Variants of a nanobody against the toxin HigB-2

The starting design is a 123-residue nanobody modelled against the toxin HigB-2 from Enterobacterales. All structures and binding effects here are computed, and would need experiments to confirm them.

Target: MLFIETEIFTEDVQKLLTDDEFSRFQFFLALNPDYGEVIPETGGLRKVRWVSGGKGKRAGVRVIYFHQVKHYEIRLLLIYRKCSGQVILATVLQ

Starting design: QWQLVESGGGLVQAGGSLRLSCTASGFTVSNYFMGWYRQTAGNEREWVAFILAGSILLYADSVKGRFTISRDNAKNTVYLQMNSLKPEDTAVYYCAAGDDVDELVKQSDEVYWGQGTPVTVSS

Modelled complex:
Amino acid sequence: MLFIETEIFTEDVQKLLTDDEFSRFQFFLALNPDYGEVIPETGGLRKVRWVSGGKGKRAGVRVIYFHQVKHYEIRLLLIYRKCSGQVILATVLQ
Amino acid sequence: QWQLVESGGGLVQAGGSLRLSCTASGFTVSNYFMGWYRQTAGNEREWVAFILAGSILLYADSVKGRFTISRDNAKNTVYLQMNSLKPEDTAVYYCAAGDDVDELVKQSDEVYWGQGTPVTVSS
Repeated sequence: MLFIETEIFTEDVQKLLTDDEFSRFQFFLALNPDYGEVIPETGGLRKVRWVSGGKGKRAGVRVIYFHQVKHYEIRLLLIYRKCSGQVILATVLQ
Repeated sequence: QWQLVESGGGLVQAGGSLRLSCTASGFTVSNYFMGWYRQTAGNEREWVAFILAGSILLYADSVKGRFTISRDNAKNTVYLQMNSLKPEDTAVYYCAAGDDVDELVKQSDEVYWGQGTPVTVSS
């Protein structure tokens, strides 16, 4: 399974997950590529909520991704958290 | 108090172009996912375009290659550039804000809406 990241995903994942947490996420998703719920009418985009077990009961991160079955690829588009009606993105951290 | 105000709608001939604007007050557009939707008489409102991040843009299949969503953070404004317009694009266009992608697609109660701007494309 090949993982392909957008530039903004690559920047934001480093701020939201440790390297170990991201590796566990990638391993889980490689074994369960269709785990995320399909977002209707988006051409097959999926959303998955990922909770690492390390930090109590906080809400997990959300990952928007696409599973390109024919090419054995997972395209990681966006990673974010909900926080009081605010999205945590690279543009917010500038 | 939050407010979204759409403008730029009107009457245009098929093949023409129109630019819609959505200006926010009470919140900063770059802190939210922003989108455009449209509704024709007797039908459900449907999403048209989302801006999820500066470079992460989603379009409905019916508008791909013709419509472009963009954002001007200095003006706290989101735009929809509509080119190669068709009579089928005739609708009321709504701007919206949300903090979760699936909530925007589902049009959940957490989505914040503008009042809409009518667009008519004549043949």

Numbering is sequential along each chain, not by an antibody scheme. The binder's CDR1 pairs backbones with target Val87 and rests on Leu78 and Tyr80, while CDR2 meets target Thr6, Ile8 and Leu45. The acidic CDR3 faces target Lys47, Arg62 and Lys82. Each step is compared with the reference, the best design so far.

The first change is Y32V, at a CDR1 tyrosine lying against target Gly85. My guess is that it weakens binding. Val32 has no lasting contact and the binder shifts, costing its Asp100 a salt bridge to target Lys82. The ring probably helps seat the loop.

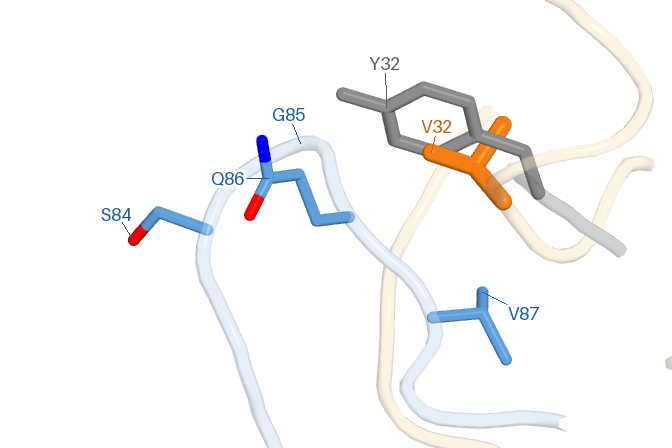
Y32V, with the old side chain gray, the new one orange, and target Ser84, Gly85, Gln86 and Val87 blue. Here and below, any dashes link polar atoms that lie close in one sampled model; only those that persist from model to model count as bonds in the text.

S108P alters a CDR3 serine with no steady hold on the target. Against the reference, the predicted advantage goes to the reference. The variant cannot be placed reliably, so contacts offer no explanation, though proline may restrict the loop's shape.

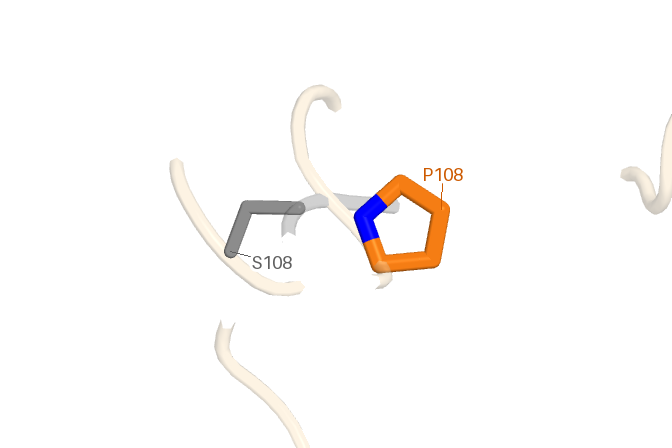
S108P, with no target residue near enough to draw.

V101L lengthens a CDR3 valine that touches target Ile64 and Tyr80 and hydrogen-bonds to the latter through its backbone. If it is introduced, binding is expected to improve. Leu101 trades those contacts for target Ile39, which binder Asp102 now also meets. The longer side chain may reach this nonpolar patch better. V101L joins the reference.

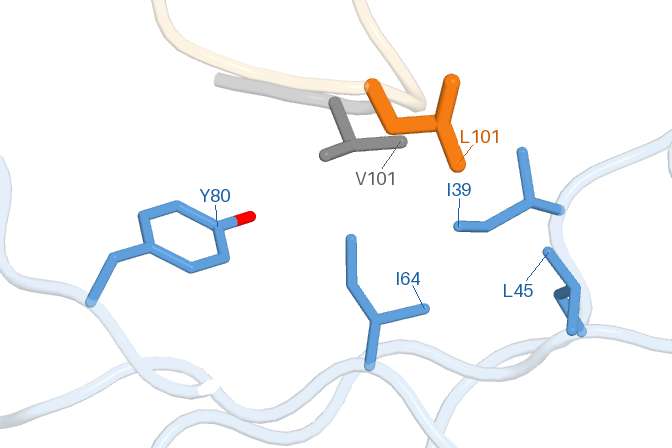
V101L beside target Ile39, Leu45, Ile64 and Tyr80.

D99T replaces a CDR3 aspartate salt-bridged to target Lys82. For predicted binding, it is beneficial. Thr99 holds the lysine by a hydrogen bond and also lies against target Gln86 and Val87, which may repay the lost charge in this setting. D99T is carried forward.

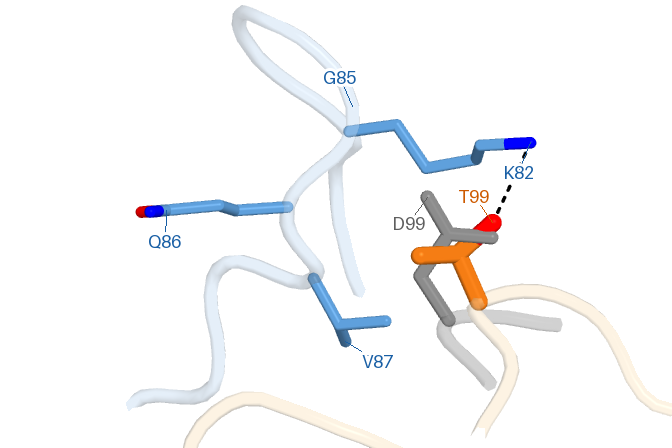
D99T beside target Lys82, Gly85, Gln86 and Val87.

G54A and D100E come together. Gly54 in CDR2 has no stable contact, while Asp100 bridges target Lys47, Arg62 and Lys82 and hydrogen-bonds to Tyr80. The modelled complex is likely tighter than with the reference. Ala54 still has no partner. Glu100 keeps the polar network and adds packing against target Tyr80, while binder Asn31 gains target Gln86 and binder Leu52 gains target Leu78. The longer acid may let the binder settle better, but neither change is isolated. Both are kept.

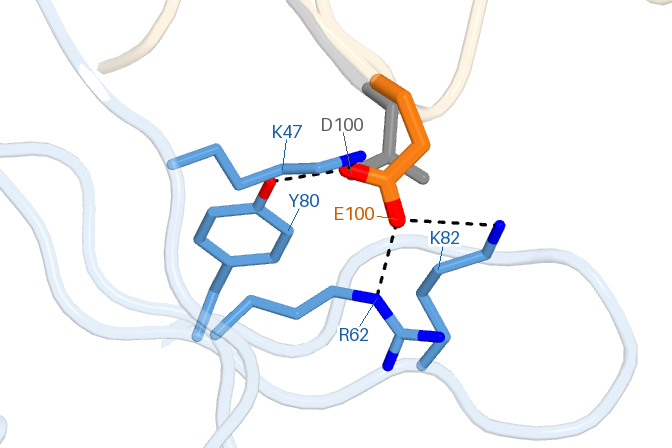
D100E among target Lys47, Arg62, Tyr80 and Lys82.

T99D restores aspartate where threonine touches target Lys82, Gln86 and Val87. I expect it to leave binding about unchanged. Asp99 regains the salt bridge and touches target Ile88, but binder Asn31 and Leu52 lose their new contacts. Threonine's earlier edge seems to depend on its surroundings. The reference keeps Thr99.

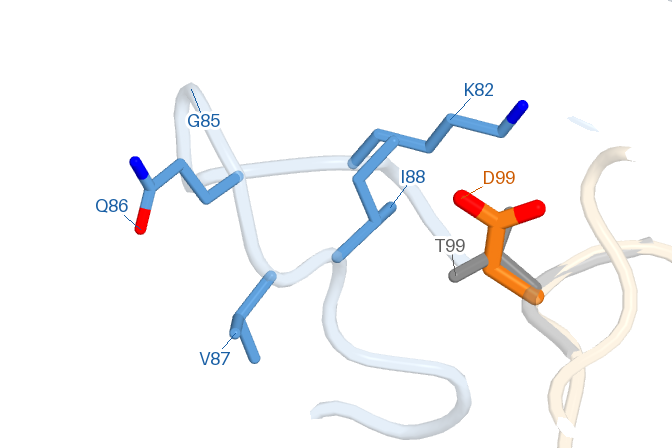
T99D beside target Lys82 and Gly85 through Ile88.

The next step pairs N31F with V105F. Binder Asn31 hydrogen-bonds to target Gln86 and the Val87 backbone, and binder Val105 covers target Ile39, Pro40 and Glu41. The computed comparison gives a large advantage to the reference. Phe31 keeps the backbone pairing but loses the bond to Gln86, and Phe105 exchanges target Pro40 for Thr42. The lost bond, the added bulk or both could be responsible.

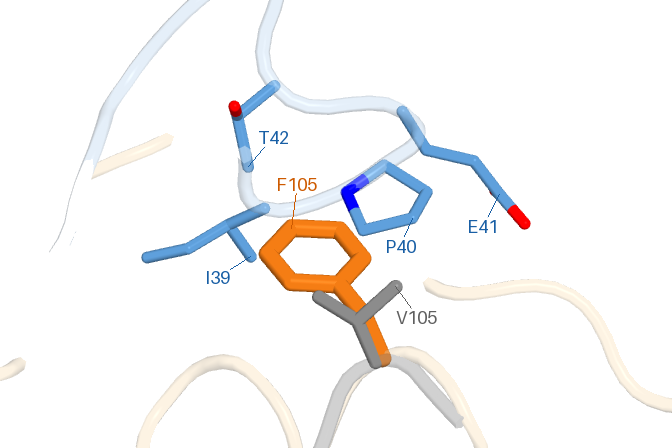
V105F beside target Ile39, Pro40, Glu41 and Thr42.

A53F and E100W replace a CDR2 alanine that grazes target Ile8, Leu78 and Leu89, and the glutamate bridging the target's basic cluster. With both introduced, binding is predicted to weaken greatly. No dependable arrangement of the complex emerges. Tryptophan cannot form salt bridges, and either ring may be too large for its site.

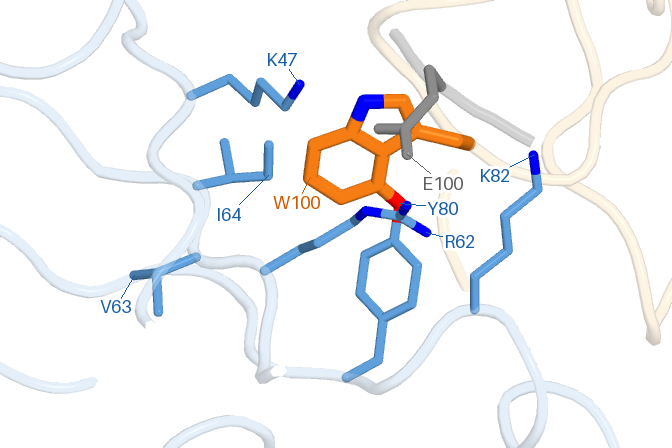
E100W among target Lys47, Arg62, Ile64, Tyr80 and Lys82.

A53T and E100D alter the same lightly touching alanine and bridging glutamate. For predicted binding, the pair is detrimental. Thr53 meets target Leu78 and Asp100 keeps the salt bridges, but packing against target Tyr80 goes, as does binder Asn31's bond to target Gln86. This fits a preference for the longer acid, though threonine may share the blame.

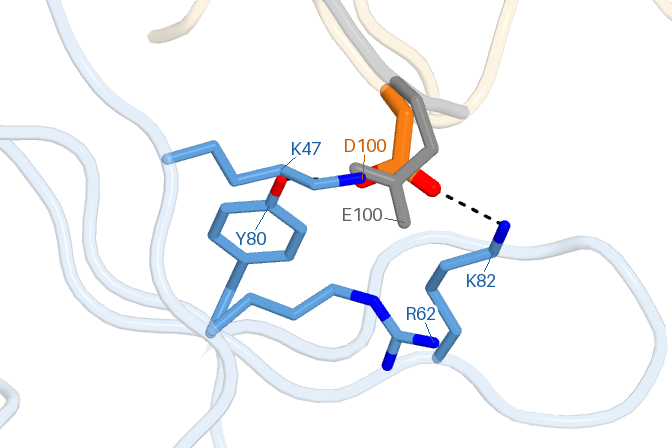
E100D among target Lys47, Arg62, Tyr80 and Lys82.

Y32F and L58F change binder residues resting on target Gln86 and Leu45, respectively. The modelled complex is likely about as tight as the reference, which stays. Each phenylalanine keeps its predecessor's partner, suggesting that the hydroxyl of Tyr32 matters less than its ring.

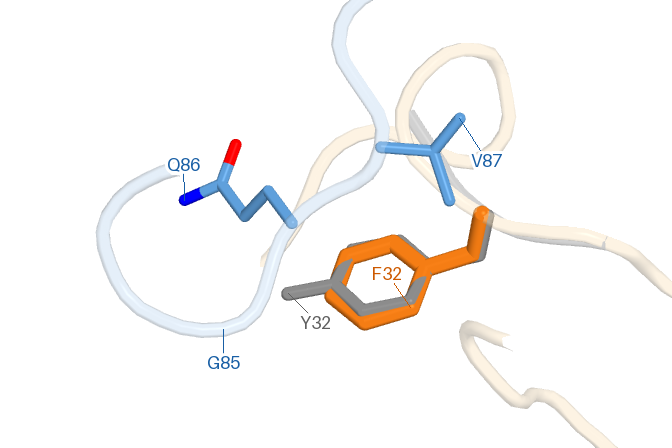
Y32F beside target Gly85, Gln86 and Val87.

D102L removes a CDR3 aspartate that touches target Ile39 and pairs with Lys47. My prediction is that binding stays much the same. Leu102 lies against target Ile39 and Pro40, so nonpolar contact perhaps offsets the lost salt bridge. The change is not kept.

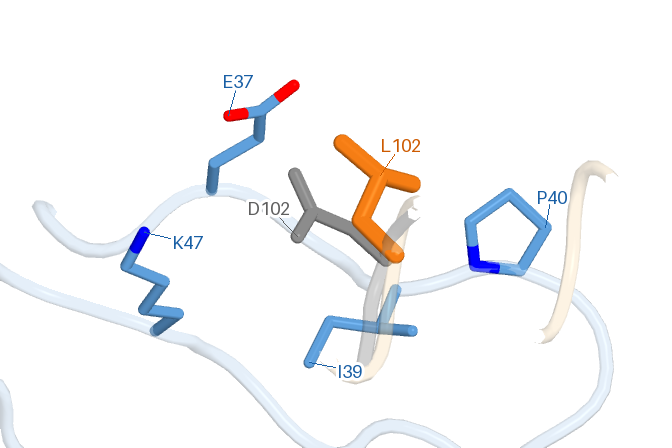
D102L beside target Glu37, Ile39, Pro40 and Lys47.

L58F now comes with T99I. The leucine touches target Leu45, and the threonine hydrogen-bonds to target Lys82. In predicted binding, the reference has a wide advantage. Phe58 adds target Leu77, while Ile99 adds target Gly85 but loses the hydrogen bond. Since L58F was tolerated alongside Y32F, suspicion falls on a greasy side chain beside the lysine's charge, although T99I is not tested alone.

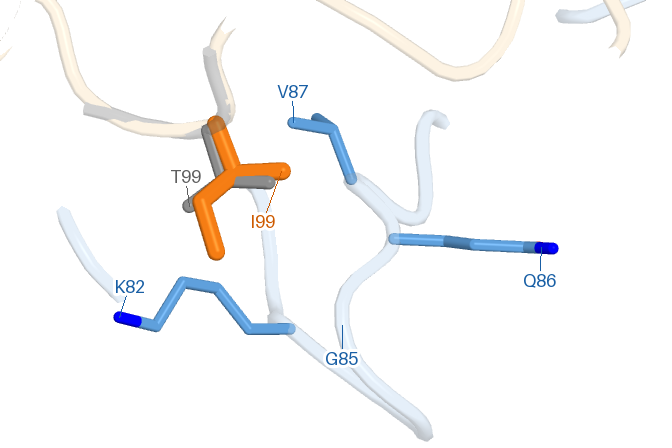
T99I beside target Lys82, Gly85, Gln86 and Val87.

T99N puts an amide in place of the threonine bonded to target Lys82. If it is introduced, binding is expected to stay about the same. Asn99 keeps that bond and adds one to the target's Gly85 backbone, but leaves Gln86 and Val87. Another small polar residue apparently serves equally well, and the reference stands.

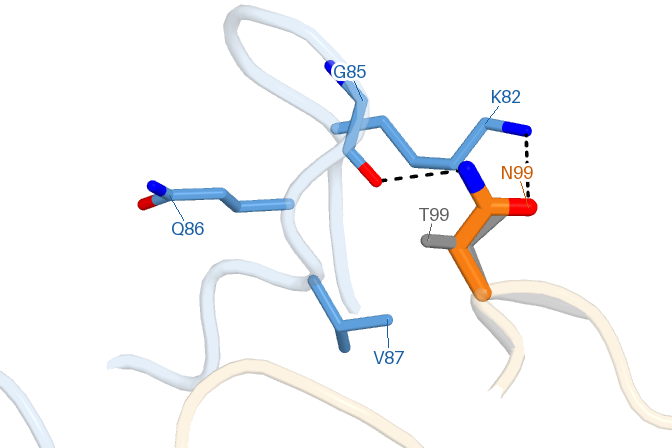
T99N beside target Lys82, Gly85, Gln86 and Val87.

L101Y and V105R replace two CDR3 residues that together cover target Ile39, Pro40, Glu41 and Ile64. The complex is predicted to be far looser than with the reference. Its geometry is too uncertain to read contacts from. Larger, more polar side chains plausibly fit this mostly nonpolar patch poorly, but their effects cannot be separated.

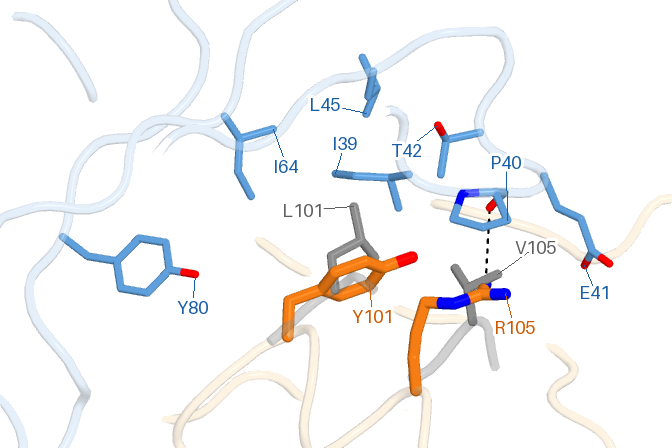
L101Y and V105R near target Ile39 through Thr42, Leu45, Ile64 and Tyr80.

F33Y adds a hydroxyl to the CDR1 ring seated on target Leu78, Tyr80 and Val87. I expect it to weaken binding sharply. Tyr33 only brushes Leu78 and Tyr80, and binder Asn31 loses its hydrogen bonds to target Gln86 and Val87. The site probably has neither room nor a partner for the hydroxyl, so CDR1 is displaced.

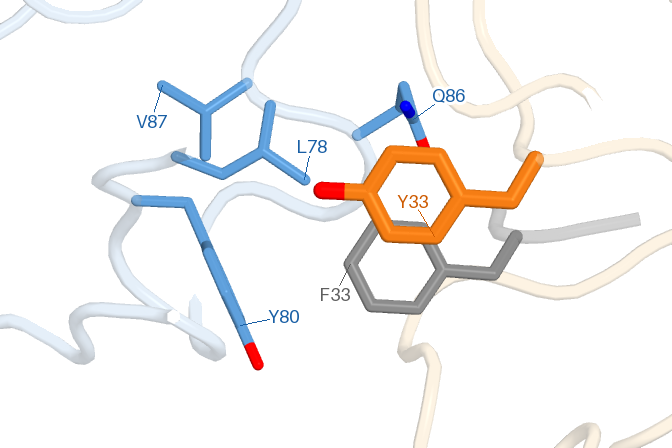
F33Y beside target Leu78, Tyr80, Gln86 and Val87.

T99E and E100D change the threonine bonded to target Lys82 and the glutamate spanning the basic cluster. For computed binding, the pair is strongly detrimental. Both acids form salt bridges, and binder Glu103 adds one to Lys82, yet binder Asn31 and Leu52 lose target Gln86 and Leu78. Crowding acids around one lysine may cost more in fit than it returns.

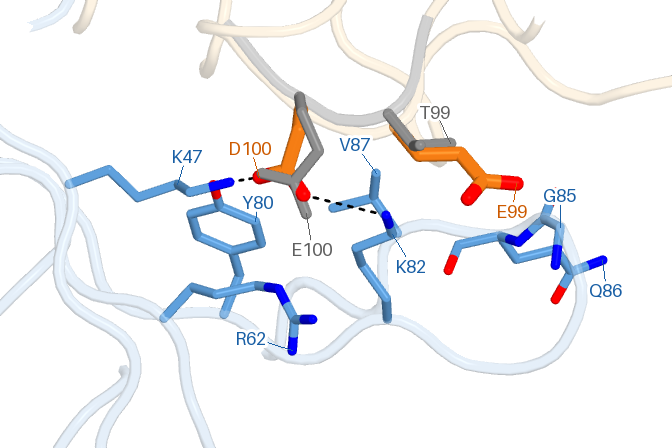
T99E and E100D near target Lys47, Arg62, Tyr80, Lys82 and Gln86.

The best design overall carries G54A, D99T, D100E and V101L. It is predicted to bind far better than the start, and its interface is modelled with confidence.

Final design: QWQLVESGGGLVQAGGSLRLSCTASGFTVSNYFMGWYRQTAGNEREWVAFILAASILLYADSVKGRFTISRDNAKNTVYLQMNSLKPEDTAVYYCAAGTELDELVKQSDEVYWGQGTPVTVSS

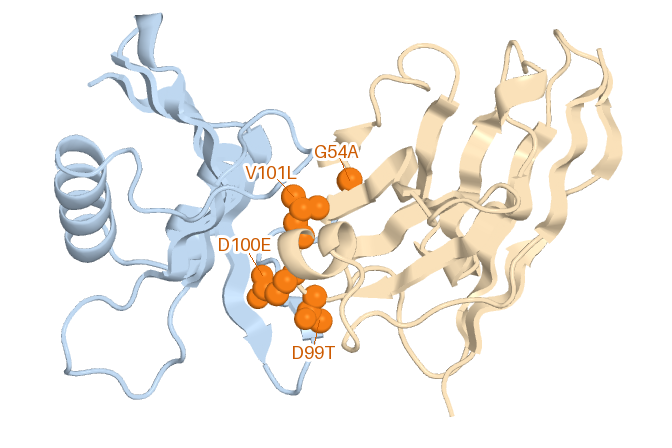
The final complex, target pale blue and binder pale orange, with side chains that differ from the start as orange spheres.

The predictions favor an acid at binder position 100, probably glutamate, facing target Lys47, Arg62, Tyr80 and Lys82. Beside it, position 99 suits a small polar residue that engages Lys82, with threonine, asparagine and aspartate comparable in the final setting. Aliphatic Leu101 and Val105 cover the patch around target Ile39, while position 102 accepts aspartate or leucine. In CDR1, the models favor Phe33 against target Leu78, Tyr80 and Val87, an aromatic ring at 32, and Asn31 bonded to target Gln86 and Val87.

They disfavor tyrosine at binder position 33, valine at 32 and proline at 108. On the less certain evidence of paired changes, they also argue against isoleucine or glutamate at 99, and against much bulkier residues at 31, 53, 100, 101 and 105.